# Nanobody variants against a YlbF family regulator

The target is a YlbF family regulator from Eubacteriales.

Target sequence: MSALDKAFEMCIELGKIVAQTEEYKRFKESEYKLLHDEEARSLIENLQVLQMENQKKKLAGLEPTKEEEDKLKDMEKLALQNPLVKVSHYSNTKFHELMKTISSKIKEGITSCEK

Starting nanobody, numbered sequentially along the chain: QVQLVESGGGSVQAGGSLRLSCAASGNISSFNAVGWFRQAPGKEREGVAALSLEYGFTYYADSVKGRFTVSLDNAKNTVYLQMNSLKPEDTALYYCAASTWRLLLGRPKKLFYSYWGQGTQVTVSA

All structures and binding outcomes here come from computation, not measurement.

## 1. Y55W+L111Y

Does the Y55W+L111Y variant lose affinity for the target? Yes, predicted affinity falls below that of the starting design, which remains the current lead.

Binder Y55, in CDR2, rests against target H96 and M99. Binder L111, in CDR3, sits among target L35, R41 and I44 and makes a backbone hydrogen bond to Q48. Larger side chains may crowd either site, but the variant cannot be placed reliably enough to tell.

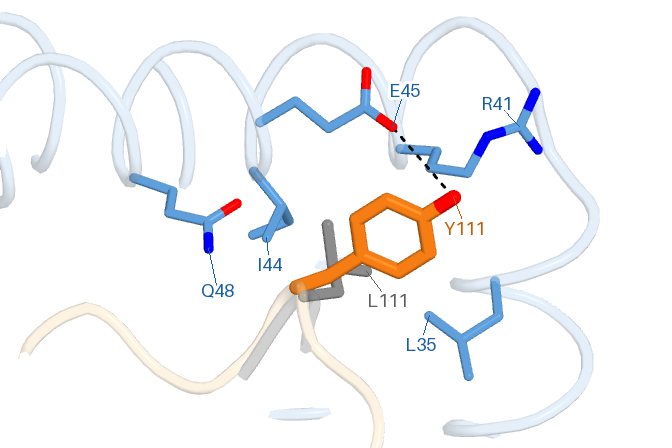
L111Y near target L35, R41, I44 and Q48, with the old side chain gray, the new one orange and target residues blue. These views use one predicted model apiece and draw its polar contacts as dashes; the text goes by what most predictions agree on, which may be fewer bonds.

## 2. E54R+L111P+Y113G

Does E54R+L111P+Y113G compromise binding relative to the current lead? Yes, it is predicted to.

Binder E54 forms a salt bridge with target K100, which arginine could repel. Binder L111 and Y113 both make backbone hydrogen bonds to target Q48, which proline's missing amide hydrogen or glycine's flexibility could upset. With no dependable model of the complex, these remain inferences.

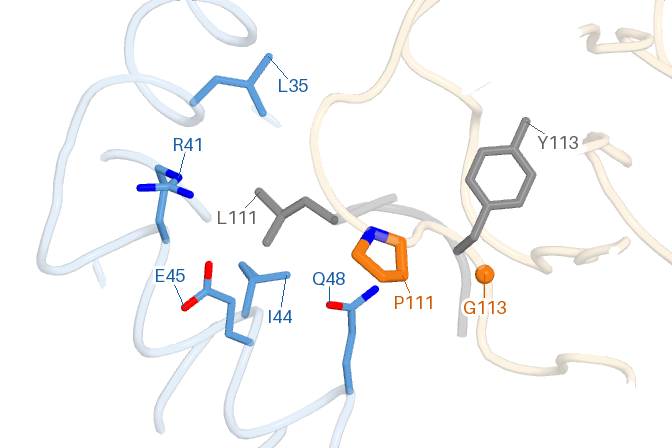
L111P and Y113G, overlaid on the earlier design's pose, near target L35, R41, I44 and Q48.

## 3. F57E+Y115R

Would F57E+Y115R be a gain or a loss for binding? A predicted loss.

Binder F57 lies against target M99, while binder Y115 only grazes target Q55. The new contacts are uncertain, but a charged glutamate is plausibly a poor partner for a nonpolar methionine.

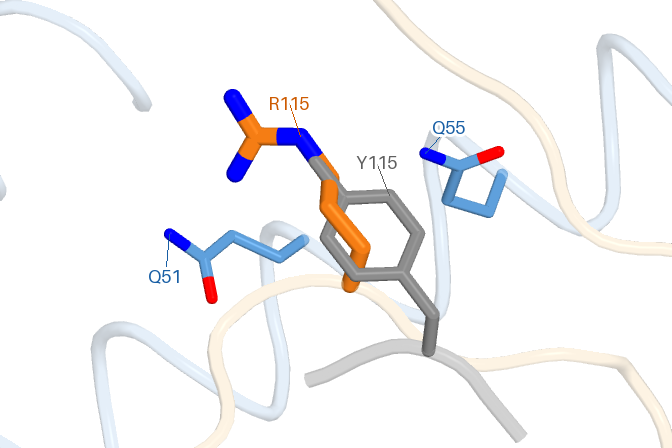
Y115R beside target Q51 and Q55.

## 4. F57S+R102K+Y113V

Is F57S+R102K+Y113V expected to enhance or reduce affinity? It is expected to reduce it sharply.

Binder R102 hydrogen-bonds to target H96 and, through its backbone, to N92. Lysine keeps the charge but offers fewer hydrogen-bonding options, and serine at binder position 57 removes the ring covering target M99. No clear binding arrangement emerges to apportion the blame.

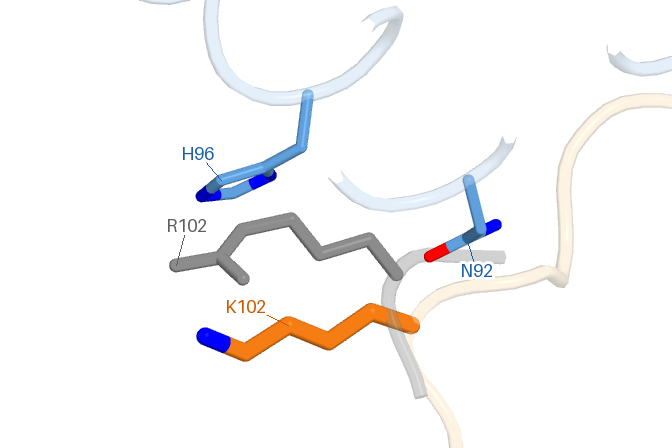
R102K beside target N92 and H96.

## 5. K109Y+F112N

What happens to affinity when K109Y+F112N is introduced into the binder? Predicted affinity falls.

Binder K109 leans on target L35, and binder F112 covers target E31, L34 and L35. A small, polar asparagine probably shields those leucines less well, although the variant's placement is unresolved.

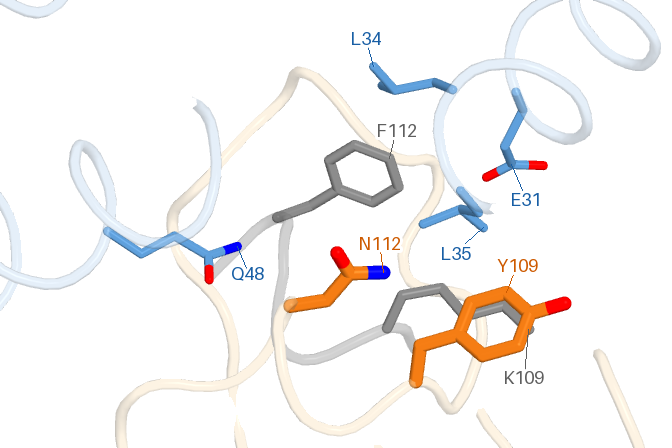
F112N and K109Y near target E31, L34, L35 and Q48.

## 6. K109R+S114T

Could you tell me whether K109R+S114T is likely to hurt the interaction? No, it should actually help, according to the prediction.

Both CDR3 swaps are conservative. Binder R109 only brushes target L35, where lysine packed, and binder T114 loses serine's hydrogen bond to target Q51. These lighter contacts do not explain the gain, though new packing between binder L103 and target H96 may contribute. Both swaps enter the current lead.

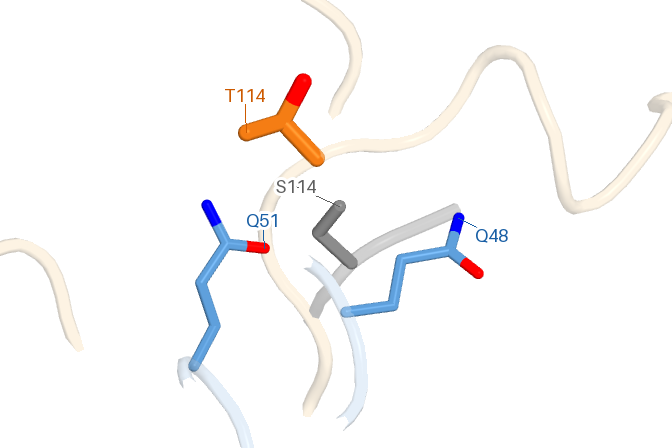
S114T beside target Q48 and Q51.

## 7. F57W+L103Y+L105K

Does the F57W+L103Y+L105K variant lose affinity? Yes, the modelled loss is large.

In the current lead, binder L103 nestles against target F95, H96 and M99, with binder L105 also on F95 and binder F57 on M99. Adding a charge and two bulkier side chains may disrupt this mostly nonpolar cluster, but there is no trustworthy pose to check.

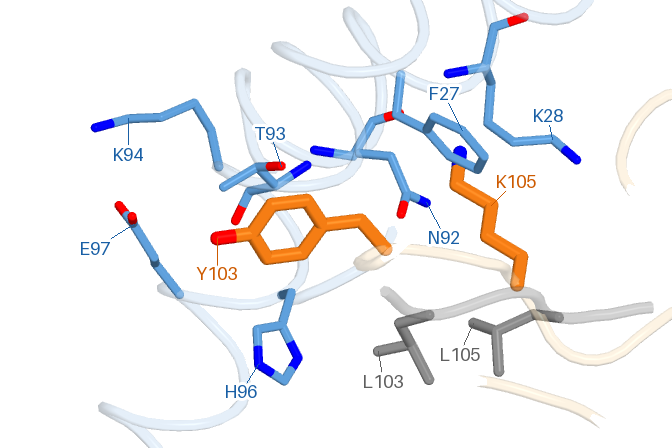
L103Y and L105K, overlaid on the earlier design's pose, near target Y24, F27, N92 and H96.

## 8. R109I+Y113S

Does R109I+Y113S compromise binding relative to the current lead? Yes, predicted binding suffers badly.

Binder R109 has only a glancing contact with target L35, and binder Y113 bonds to target Q48 through its backbone, which serine could also do. The old contacts do not explain so large a drop, and the new ones cannot be assigned.

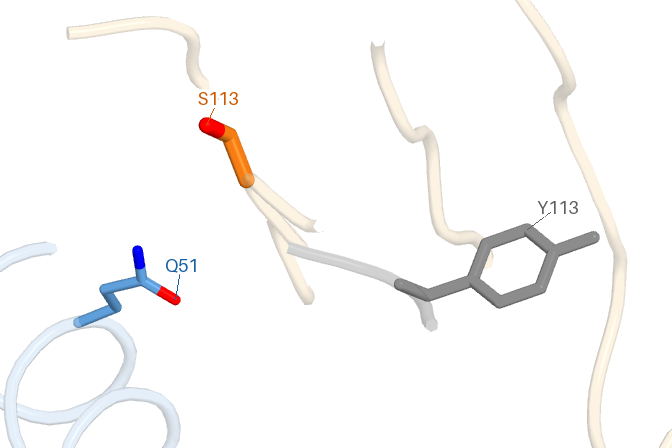
Y113S, overlaid on the earlier design's pose, near target Q51.

## 9. R102Y+L103F

Would R102Y+L103F be a gain or a loss for binding? A large predicted gain.

Binder F103 keeps leucine's backbone hydrogen bond to target N92 and its packing against F95, H96 and M99, and also reaches target F27. Binder Y102 gives up arginine's hydrogen bonds and merely skims target E31, N92 and H96.

In the binder's framework, Q3 and Y95 gain contact with target Q55 and M52, respectively, while binder Y55 lets go of target H96 and binder W101 of target L34. Fuller packing at position 103 may drive the gain, but neither swap is tested alone. Both join the current lead.

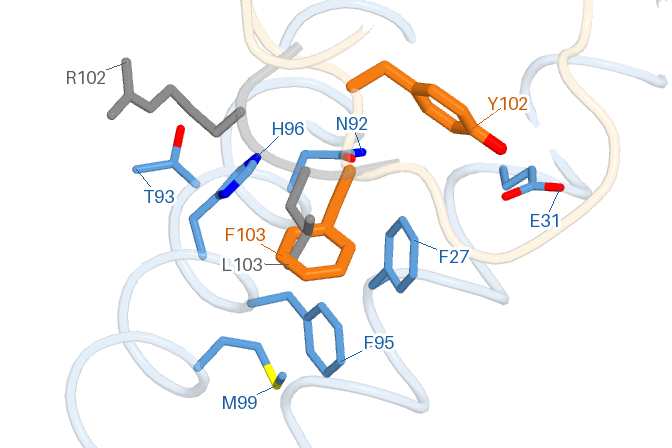
L103F and R102Y among target F27, E31, N92, F95, H96 and M99.

## 10. W101Y+F103V

Is W101Y+F103V expected to enhance or reduce affinity? Neither: it is expected to stay about the same.

Binder Y101 covers target S88, H89 and N92 as tryptophan does, but hydrogen-bonds to S88 instead of H89 and H96. The smaller binder V103 no longer reaches target F27 or M99. Restored hydrogen bonds from binder Y55 to target H96 and binder Y102 to target N92 may compensate. Neither swap is kept.

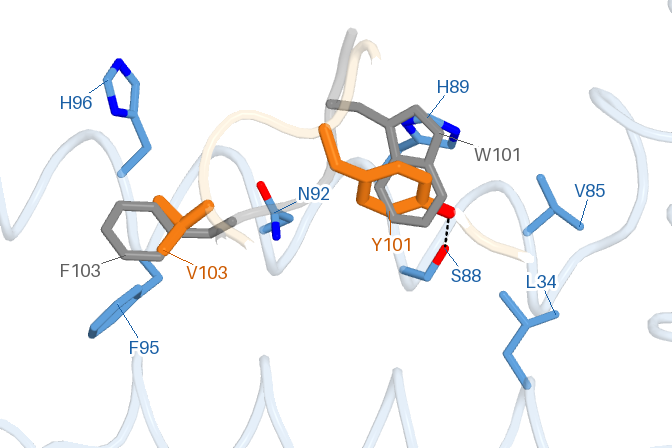
W101Y and F103V near target S88, H89, N92, F95 and H96.

## 11. N32S+F112Y

What happens to affinity when N32S+F112Y is introduced? Computed affinity falls steeply.

Binder N32, in CDR1, touches and hydrogen-bonds to target H96, whereas the shorter serine makes no lasting contact. Binder Y112 still covers target E31, L34 and L35, but brings a hydroxyl to a partly nonpolar patch. Either the lost bond or the added polarity could be costly.

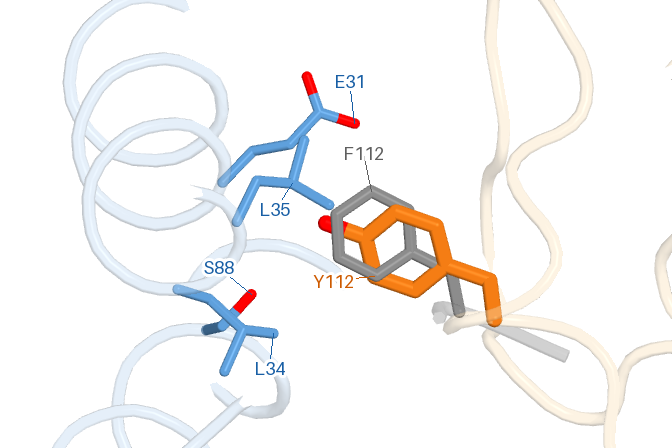
F112Y beside target E31, L34, L35 and S88.

## 12. F103H+L105Y+K110N

Could you say whether F103H+L105Y+K110N is likely to hurt the interaction? Yes, it is predicted to hurt a great deal.

Binder F103 and L105 together cover the target's aromatic Y24, F27 and F95, while binder K110 makes a backbone hydrogen bond to target Q48. Tyrosine may be too bulky at position 105, but without a credible bound structure the cause stays open.

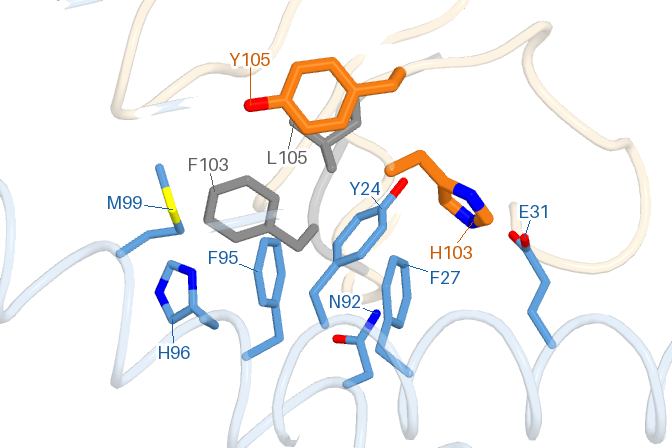
F103H and L105Y near target Y24, F27, F95, H96 and M99.

## 13. Y102G+F103L+F112Y

Does the Y102G+F103L+F112Y variant lose affinity? Yes, predicted affinity drops heavily.

Binder L103 still meets target F95 and M99, but loses the packing against F27 and H96 and the backbone bond to N92. Binder Y112 retains target E31 but loses L34 and L35. Binder G102, like tyrosine, makes only faint contact and may loosen the loop. Thinner packing at both patches probably contributes.

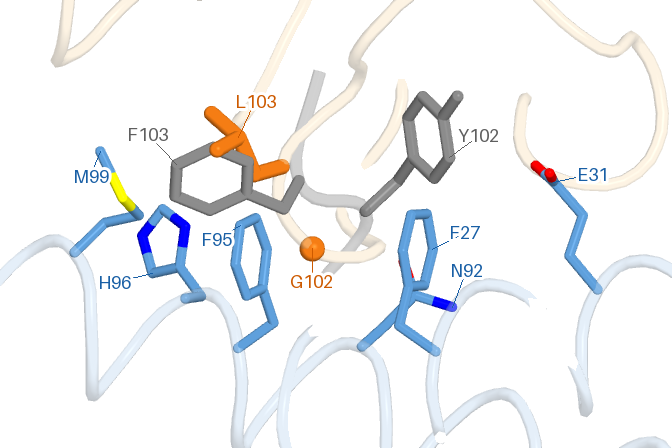
F103L and Y102G near target F27, N92, F95, H96 and M99.

## 14. Y102N+K110T+T114A

Does Y102N+K110T+T114A compromise binding relative to the current lead? Yes, modelled binding weakens.

Binder N102 gains hydrogen bonds to target N92 and T93. The backbone bond to target Q48 disappears at binder T110 while one appears at L111, and binder A114 makes only light contact. Framework residues Q3 and L4 of the binder lose target Q55, and binder Y95 loses target M52. These losses may outweigh the new contacts.

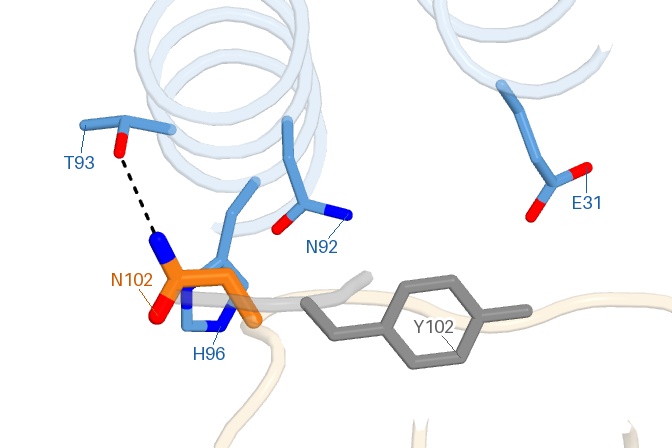
Y102N beside target E31, N92, T93 and H96.

## 15. Y55F+F103Q+Y113V

Would Y55F+F103Q+Y113V be a gain or a loss for binding? A predicted gain.

Binder Q103 gives up target M99 but keeps F27, F95, H96 and the backbone bond to N92, and adds a hydrogen bond to H96. Glutamine's length and amide tip seem to suit this mixed aromatic and polar site. Binder F55 loses tyrosine's bond to the backbone of target K100 but now lies against H96 and K100 as well as M99. Binder V113 preserves the backbone bond to target Q48, and binder Y102 gains a hydrogen bond to target E31. All three swaps are kept, with their separate contributions unknown.

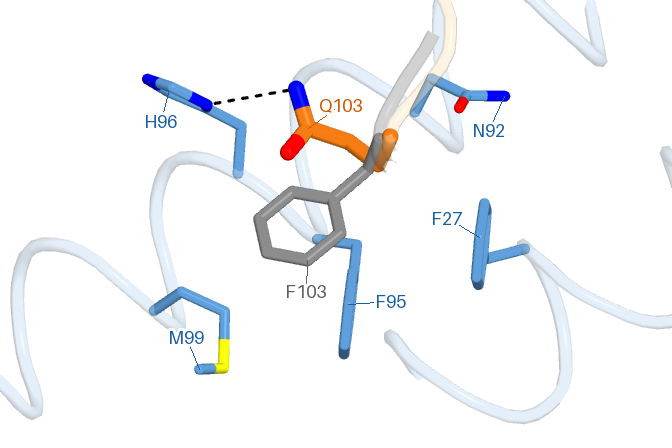
F103Q among target F27, N92, F95, H96 and M99.

## What does this target want from a binder?

The best design carries Y55F+R102Y+L103Q+K109R+Y113V+S114T and is predicted to bind far better than the start, with a confidently modelled interface.

Final sequence: QVQLVESGGGSVQAGGSLRLSCAASGNISSFNAVGWFRQAPGKEREGVAALSLEFGFTYYADSVKGRFTVSLDNAKNTVYLQMNSLKPEDTALYYCAASTWYQLLGRPRKLFVTYWGQGTQVTVSA

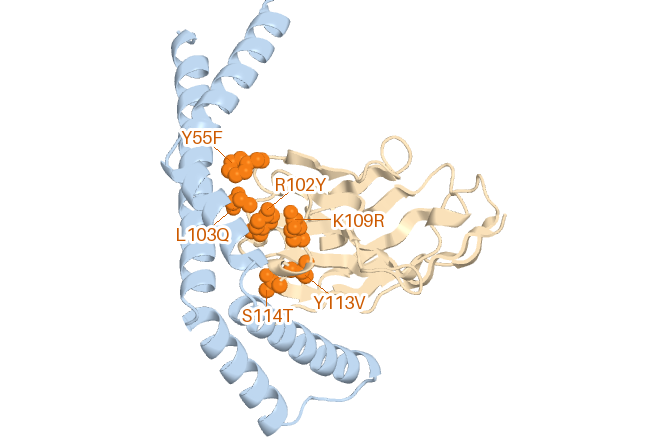
The whole final complex, with the target pale blue, the binder pale orange and side chains that differ from the start as orange spheres.

Because swaps always come in groups, preferences at single positions are inferences. The predictions favor a CDR3 that covers two largely nonpolar patches. At the first, around target Y24, F27 and F95, they favor leucine at binder position 105 and a residue at 103 that reaches target F27 while bonding to N92, as phenylalanine and glutamine do. Nearby, an aromatic ring at binder position 101 covers target S88 and H89, and binder Y102 can bond to target E31. At the second patch, around target L34 and L35, they favor nonpolar binder L111 and F112.

In CDR2, the predictions favor binder F55 and F57 against target M99, with acidic binder E54 near target K100. Backbone hydrogen bonds from binder positions 110, 113, 114 and 116 secure target Q48, Q51 and Q55, and either tyrosine or valine can serve at 113.

The binder swaps to avoid, seen only in variants with weaker predicted binding, include polar groups at 112, tyrosine or proline at 111, lysine or tyrosine at 105, glycine or serine at 113, charge reversal at 54, and glutamate, serine or tryptophan at 57.